Biochemist: Our target, the ribonuclease P protein component of Candidatus Ornithobacterium hominis, mixes exposed hydrophobic side chains with lysines and arginines. How can a nanobody bury the former while accommodating the charges?

The target sequence: MKHKFPKKEKLIHKKRFDFLFSEGKSLKSYPIQAIYLSLEMPCFADFQASNHSEVAFAVPKRHFKKAVDRNKIKRRMREAFRLNKRKLKGNFIIIFIYKSRSYSDYIMVEKSIIHLLEEINEKALS

The starting nanobody: QVQLQESGGGVVGPGGSLRLACAFSGRAGGADMMAWFRQTPGEERDFVAAIIGDVDFISYGDFVEGRFTITRDNAKNTVNLQMNFLKPEDTADYYCAAKNFVGEDEGVVYWGQGTQVTVSS

Predicted complex (target, then binder):
């Protein structure tokens, strides 16, 4: 009966992926692409479970067949985000996808991440 | 052009298992995001599971409660949904969906035709 309501956390999780699939936006800054969605959209107002952004990092297996290589690239992207996440104005779901078939050094990865965060800020304010 | 084809639906008793498969056709490499949704007549589509970046990010809908597992087979360009401990409430049409964020078809969602799962009480 009334005790069958989804937990607040579960409902927010479902809405995030429904909206990410339908409303998610994309930005590119070689070698990285970001797919993102603002958690501050009105549809999330009643179910905000987090006061920080939620991020994931993906490296296509078709570009890098060895798991050790993919994990190395993910670690670089994760570190770059961790060091620069304070630049992000607001709370978002962000999926960073590495699109290159070759390694990029950390400096290039970090520049790409910073640029993507700044563009996300600009697109969210407009 | 992306075309999705689901298979593996059928009729099963409560507590049973089914394995759904979704194959891409006409495109090498597959989509960046693949998902399963389900729908009963007259209701909105419910999110079941998604996989992004070749298994780097996996998520499940609330009702799954650990009973389903999504996997991706890159060699066959398929995404599978293993469904265990099925309940009558899981009766629905199950749809595979794909979204690509590369190559200017951003925002386009591709849908399969669906496969019926019936859990008879």
């Amino acid at each position: 009966m009334k005790h069958k309501f989804p937990k607040k956390e579960k409902l927010i999780h479902k809405k995030r992926f429904d909206f990410l699939f339908s409303e998610g936006k994309s930005l590119k800054s070689y070698p990285i692409q970001a797919i993102y969605l603002s958690l501050e959209m009105p549809c999330f107002a009643d179910f905000q479970a987090s006061n920080h952004s939620e991020v994931a990092f993906a490296v296509p297996k078709r570009h890098f067949k060895k798991a050790v290589d993919r994990n190395k690239i993910k670690r670089r992207m994760r570190e770059a985000f961790r060091l620069n996440k304070r630049k992000l104005k607001g709370n978002f779901i962000i999926i960073f996808i590495y699109k290159s078939r070759s390694y990029s050094d950390y400096i290039m990865v970090e520049k790409s991440i910073i640029h993507l965060l700044e563009e996300i800020n600009e697109k969210a304010l407009s | 052009q992306v075309q999705l084809q689901e298979s593996g639906g059928g009729v099963v008793g409560p507590g049973g298992s089914l394995r759904l498969a979704c194959a891409f056709s006409g495109r090498a490499g597959g989509a960046d995001m693949m998902a399963w949704f389900r729908q009963t007549p007259g209701e909105e589509r419910d999110f079941v599971a998604a996989i992004i970046g070749d298994v780097d990010f996996i998520s499940y809908g609330d009702f799954v409660e650990g009973r389903f597992t999504i996997t991706r087979d890159n060699a066959k360009n398929t995404v599978n949904l293993q469904m265990n401990f099925l309940k009558p409430e899981d009766t629905a049409d199950y749809y595979c969906a794909a979204k690509n964020f590369v190559g200017e078809d951003e925002g386009v969602v591709y849908w399969g035709q669906g496969t019926q799962v019936t859990v008879s009480s």

Structural biologist: Every structure and binding outcome here is computed, not measured. Numbering runs sequentially along each chain, and each round modifies the parent sequence, the best design so far.

Biochemist: Would the M33I variant, in CDR1, be predicted to bind less well than the parent sequence?

Structural biologist: No, about as well. Either side chain rests against target F21, and binder I52 gains contact with target F17. We keep methionine.

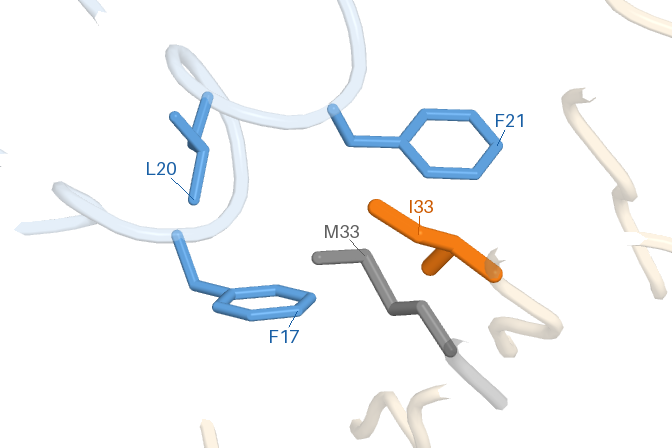
M33I near target F17, L20 and F21, with the old side chain gray, the new one orange and target residues blue. Here and below, any dashes link polar atoms that lie close in one sampled model; the text follows the consensus of the predictions, so the two can differ.

Biochemist: Should A35M in CDR1, D54W in CDR2 and E106Y in CDR3 together count as a predicted gain of binding?

Structural biologist: No, a large loss. Originally A35 touches target F21, D54 pairs with target R62, and E106 hydrogen-bonds to the target's S26 backbone. The variant cannot be placed reliably. Crowding or lost polar contacts could be responsible, but no substitution can be singled out.

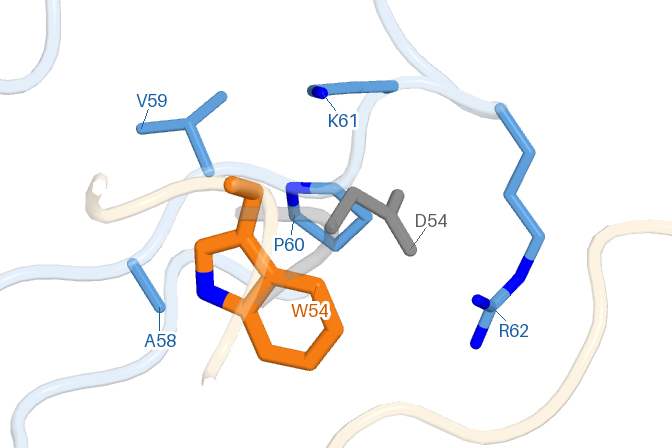
D54W near target P60, K61 and R62.

Biochemist: What affinity change is expected for F57Y in CDR2?

Structural biologist: None to speak of. Phenylalanine contacts target F17, A56 and I95; tyrosine keeps A56 and exchanges the others for I12, apparently an even trade. The parent sequence stays.

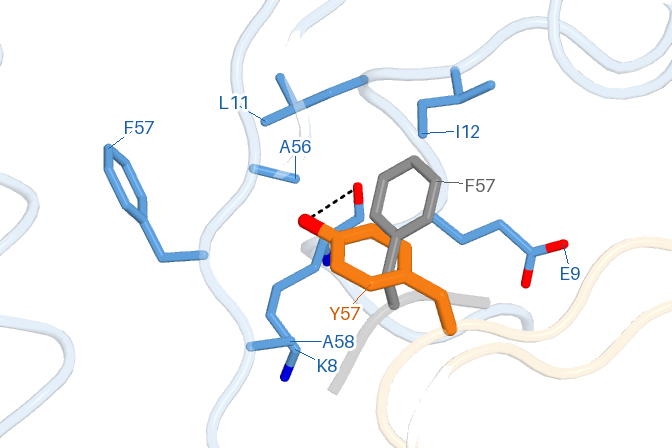
F57Y near target I12, A56 and A58.

Biochemist: Would V109I in CDR3 mature the predicted affinity?

Structural biologist: No, it stays flat. Both residues lean on target F21, while the salt bridge from framework D46 to target K14 disappears. Valine remains.

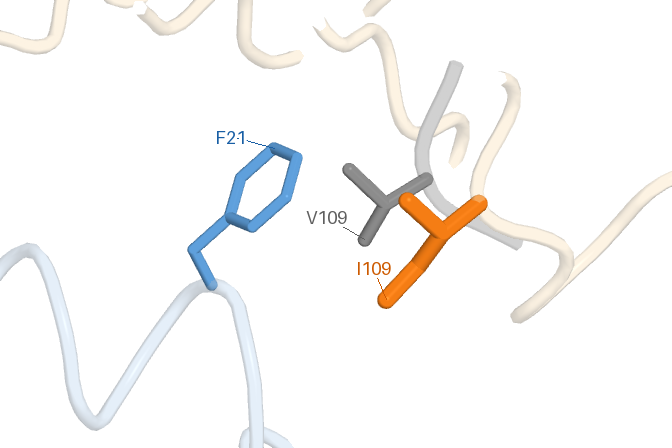
V109I beside target F21.

Biochemist: Describe the change in predicted affinity from D54E with F57M.

Structural biologist: It rises. The longer glutamate keeps the salt bridge to target R62, adds one to target K99 and touches target P60. Flexible methionine preserves the contacts with target F17, A56 and I95. Binder D46 and D56 lose their bridges to target K14 and K74. Glutamate's reach may help, though the substitutions aren't tested separately. Both enter the parent sequence.

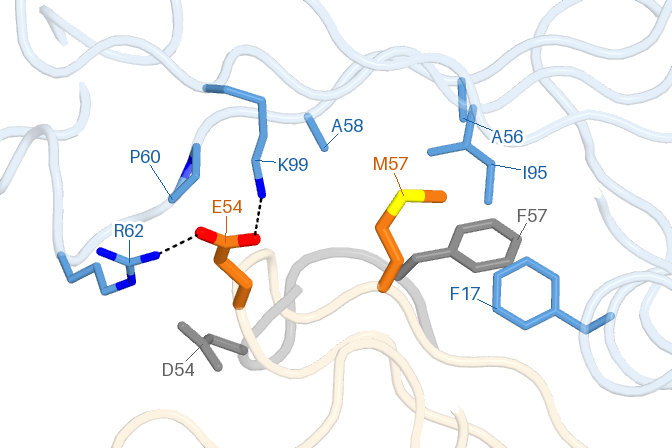
D54E and F57M near target F17, P60, R62, I95 and K99, with the old binder laid onto the new pose.

Biochemist: Would M33V change the modelled binding?

Structural biologist: Yes, it weakens. Methionine now spans target F17 and F21, but valine reaches only F21. The nanobody shifts, bringing its V102 against target K99 and its E106 into a salt bridge with target K28. Since isoleucine is tolerated, valine may simply be too small. We discard it.

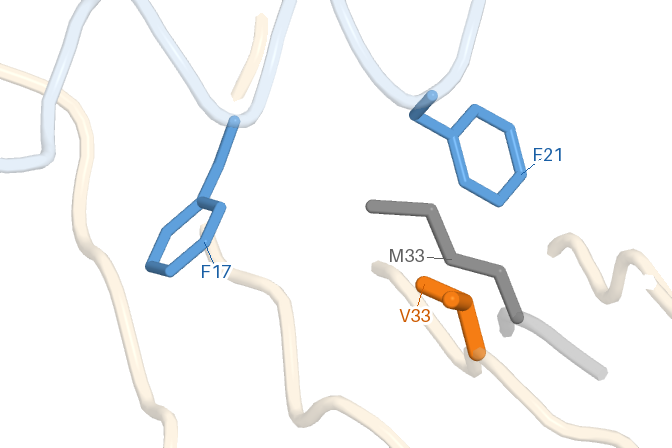
M33V beside target F17 and F21.

Biochemist: Would V55I in CDR2 be expected to bind less well?

Structural biologist: No, about as well. Valine lies against target A58 and P60, isoleucine against A58 alone. The extra carbon seems to buy nothing, so valine stays.

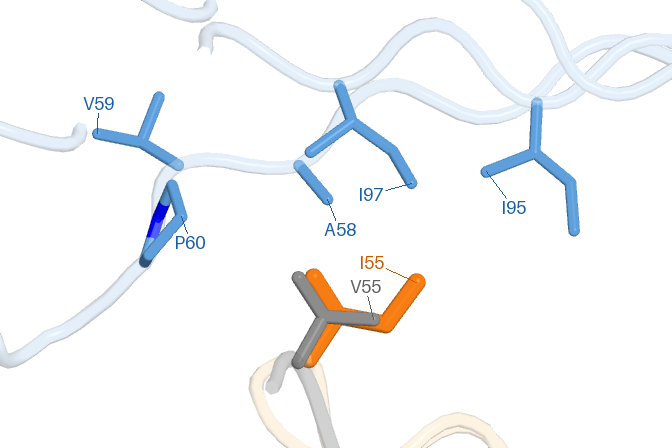
V55I near target A58, V59 and P60.

Biochemist: Is the neighbouring D56P a predicted gain-of-binding variant?

Structural biologist: No, it loses heavily. Aspartate forms a salt bridge with target K61; with proline, no dependable binding arrangement emerges. Proline removes the charge and restricts the backbone, and either might upset CDR2. It is dropped.

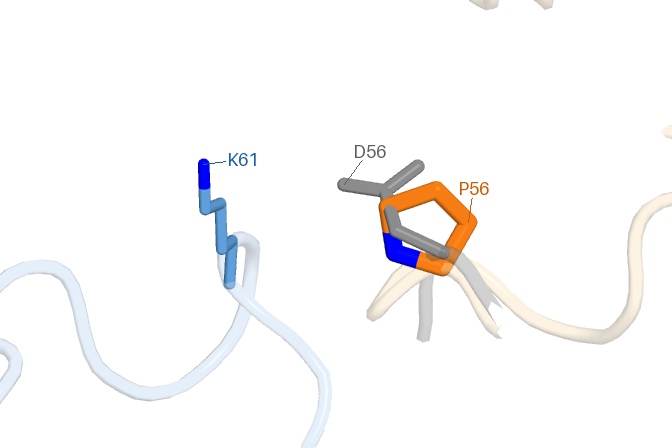
D56P beside target K61.

Biochemist: What is expected from S59L in CDR2 with F101L and V102Y in CDR3?

Structural biologist: A decrease in predicted affinity. S59 hydrogen-bonds to the target's K14 backbone and touches its F17, whereas leucine only grazes target I95. F101 covers target G24, S26 and I35; leucine retains just I35. Y102 settles against target K28 and K99, where valine only brushes K28 and Q33. The nanobody moves, separating its E54 from target P60 and its V55 from target A58. Blame can't be divided, and none is kept.

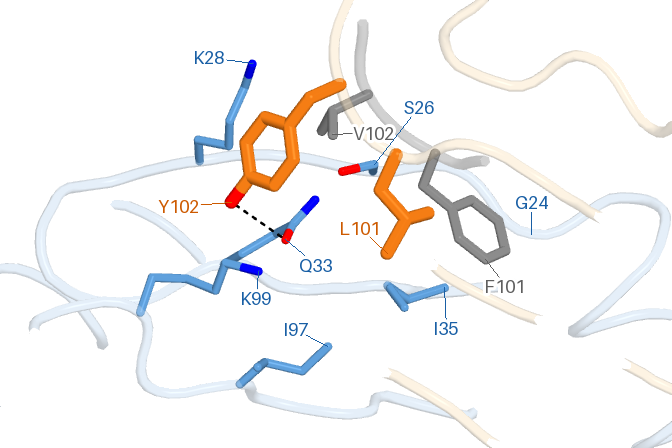
F101L and V102Y near target G24, S26, K28, I35 and K99.

Biochemist: Would D105L in CDR3 be an affinity-maturing change?

Structural biologist: Yes, predicted affinity improves. Aspartate has no lasting partner. Leucine nestles against target K25 and L27, and its backbone hydrogen-bonds to that of target S26. Binder M33 also gains contact with target L20, and D56 with target K61. Lysine's stem is hydrocarbon, so leucine plausibly suits this strand and holds the loop against it. D105L joins the parent sequence.

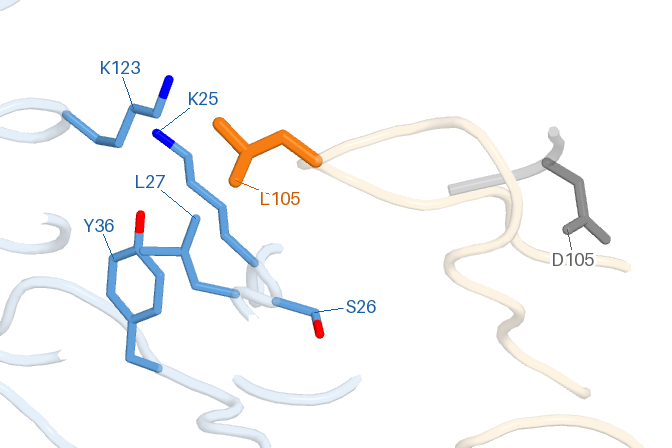
D105L near target K25, S26 and L27, with the old binder laid onto the new pose.

Biochemist: How does predicted affinity respond to M33I and V109I combined with I58T in CDR2?

Structural biologist: It rises. I33 keeps target F21 but gives up L20, and I109 stays on F21. T58 skims target F17, where isoleucine has no consistent contact. Binder D32 gains a hydrogen bond to target Q33, while D56 stops nestling against target K61. M33I and V109I were each neutral in an earlier background, but that doesn't isolate I58T, and the contacts offer no clear explanation. All three carry forward.

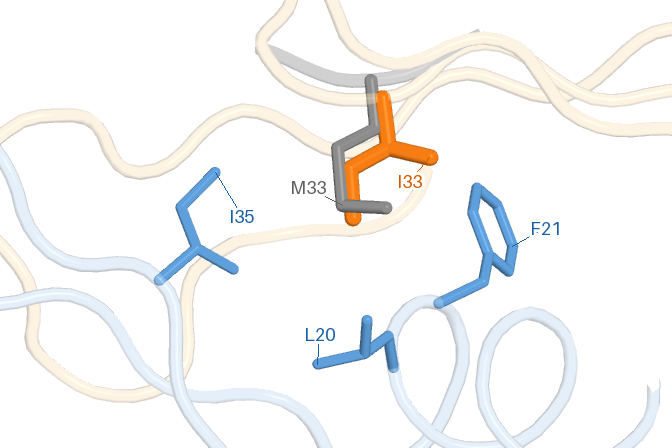
M33I near target L20, F21 and I35.

Biochemist: Would G103P with E104G, in CDR3, alter the computed binding?

Structural biologist: Yes, it becomes weaker. Neither position engages the target consistently, before or after. Yet binder L105 loses target K25, L27 and the S26 backbone bond, although binder K99 gains a hydrogen bond to the target's S22 backbone. A reshaped loop is the likely cause. Neither is kept.

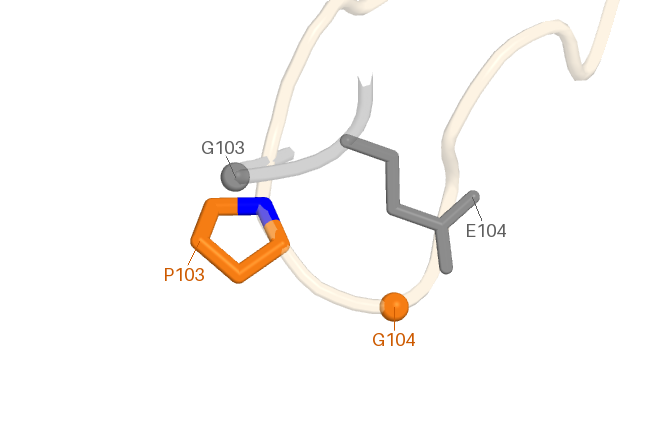
G103P and E104G, with the old binder laid onto the new pose and no target residue close enough to draw.

Biochemist: Would F101R be predicted to bind less well?

Structural biologist: Yes, far less well. Phenylalanine lies across target G24, K25, S26 and I35. Arginine abandons these and puts its positive charge near target K28. Binder L105 also loses target K25 and the S26 bond, and E54 leaves target P60. Repulsion probably compounds the lost packing. Phenylalanine stays.

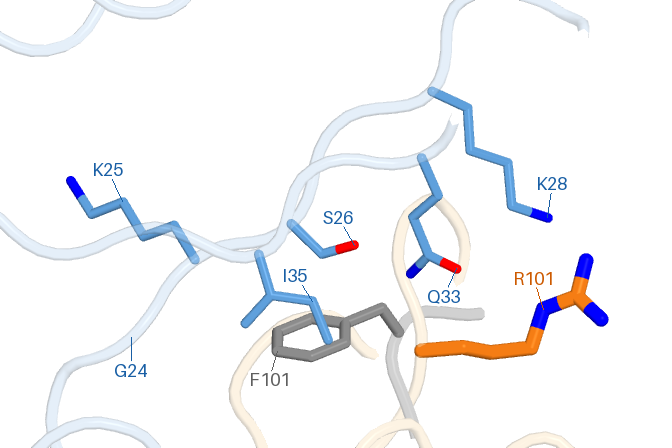
F101R near target G24, K25, S26, K28 and I35.

Biochemist: Should F101W count as a predicted gain?

Structural biologist: No, it loses binding in the model. Tryptophan keeps phenylalanine's partners and adds a hydrogen bond to the target's G24 backbone. Binder D56 gains a salt bridge with target K61, while D32 loses its bond to target Q33. These contacts don't readily explain the decline; perhaps the larger ring fits awkwardly. It is set aside.

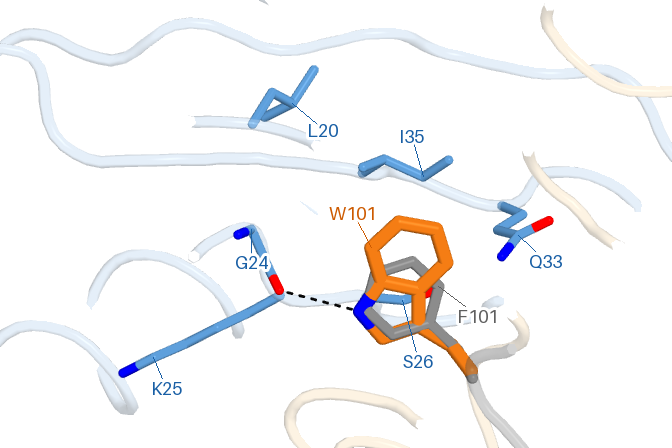
F101W near target G24, S26, Q33 and I35.

Biochemist: What affinity change is expected for E104G alone?

Structural biologist: Essentially none, so the parent sequence stands. Neither residue holds onto the target. This suggests the earlier pair's loss comes from proline at 103, alone or together with the glycine.

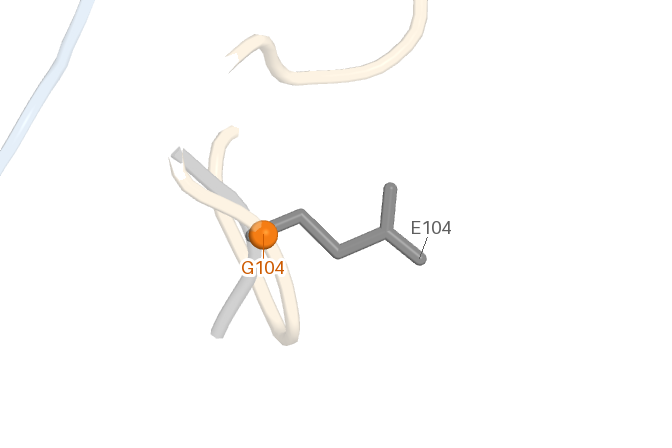
E104G, with no target residue close enough to draw.

Biochemist: Which design comes out best overall?

Structural biologist: The one carrying M33I, D54E, F57M, I58T, D105L and V109I. It is predicted to bind far better than the starting nanobody, with a confidently modelled interface.

Its sequence: QVQLQESGGGVVGPGGSLRLACAFSGRAGGADIMAWFRQTPGEERDFVAAIIGEVDMTSYGDFVEGRFTITRDNAKNTVNLQMNFLKPEDTADYYCAAKNFVGELEGVIYWGQGTQVTVSS

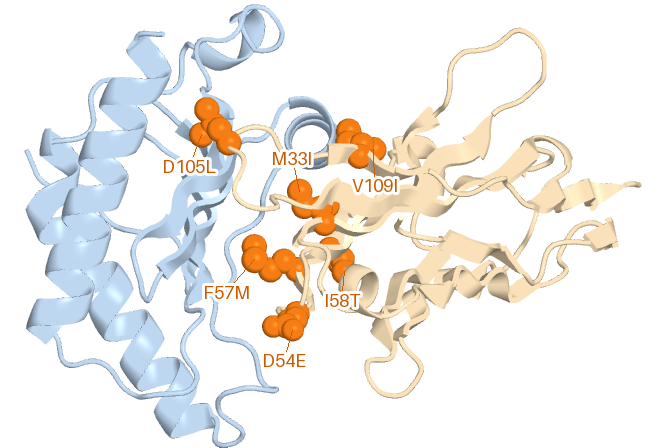
The final complex, with the target pale blue, the binder pale orange and side chains that differ from the start as orange spheres.

Biochemist: So what does this target want from a binder?

Structural biologist: The predictions favor a hydrophobic cradle for target F21, built from binder I33, A35, F37, A97, I109 and the stem of K99. In CDR2, they favor nonpolar residues at 52, 55 and 57 against target F17, A58, P60 and I95, an acid at 54 facing target R62, and serine at 59 bonding to the target's K14 backbone. Along the target strand around S26, they favor phenylalanine at binder position 101 and leucine at 105.

They disfavor shrinking binder residue 33 to valine, placing arginine or tryptophan at 101, and introducing proline at 56 or, probably, 103. Even a residue that never touches the target may matter by positioning a neighbour that does.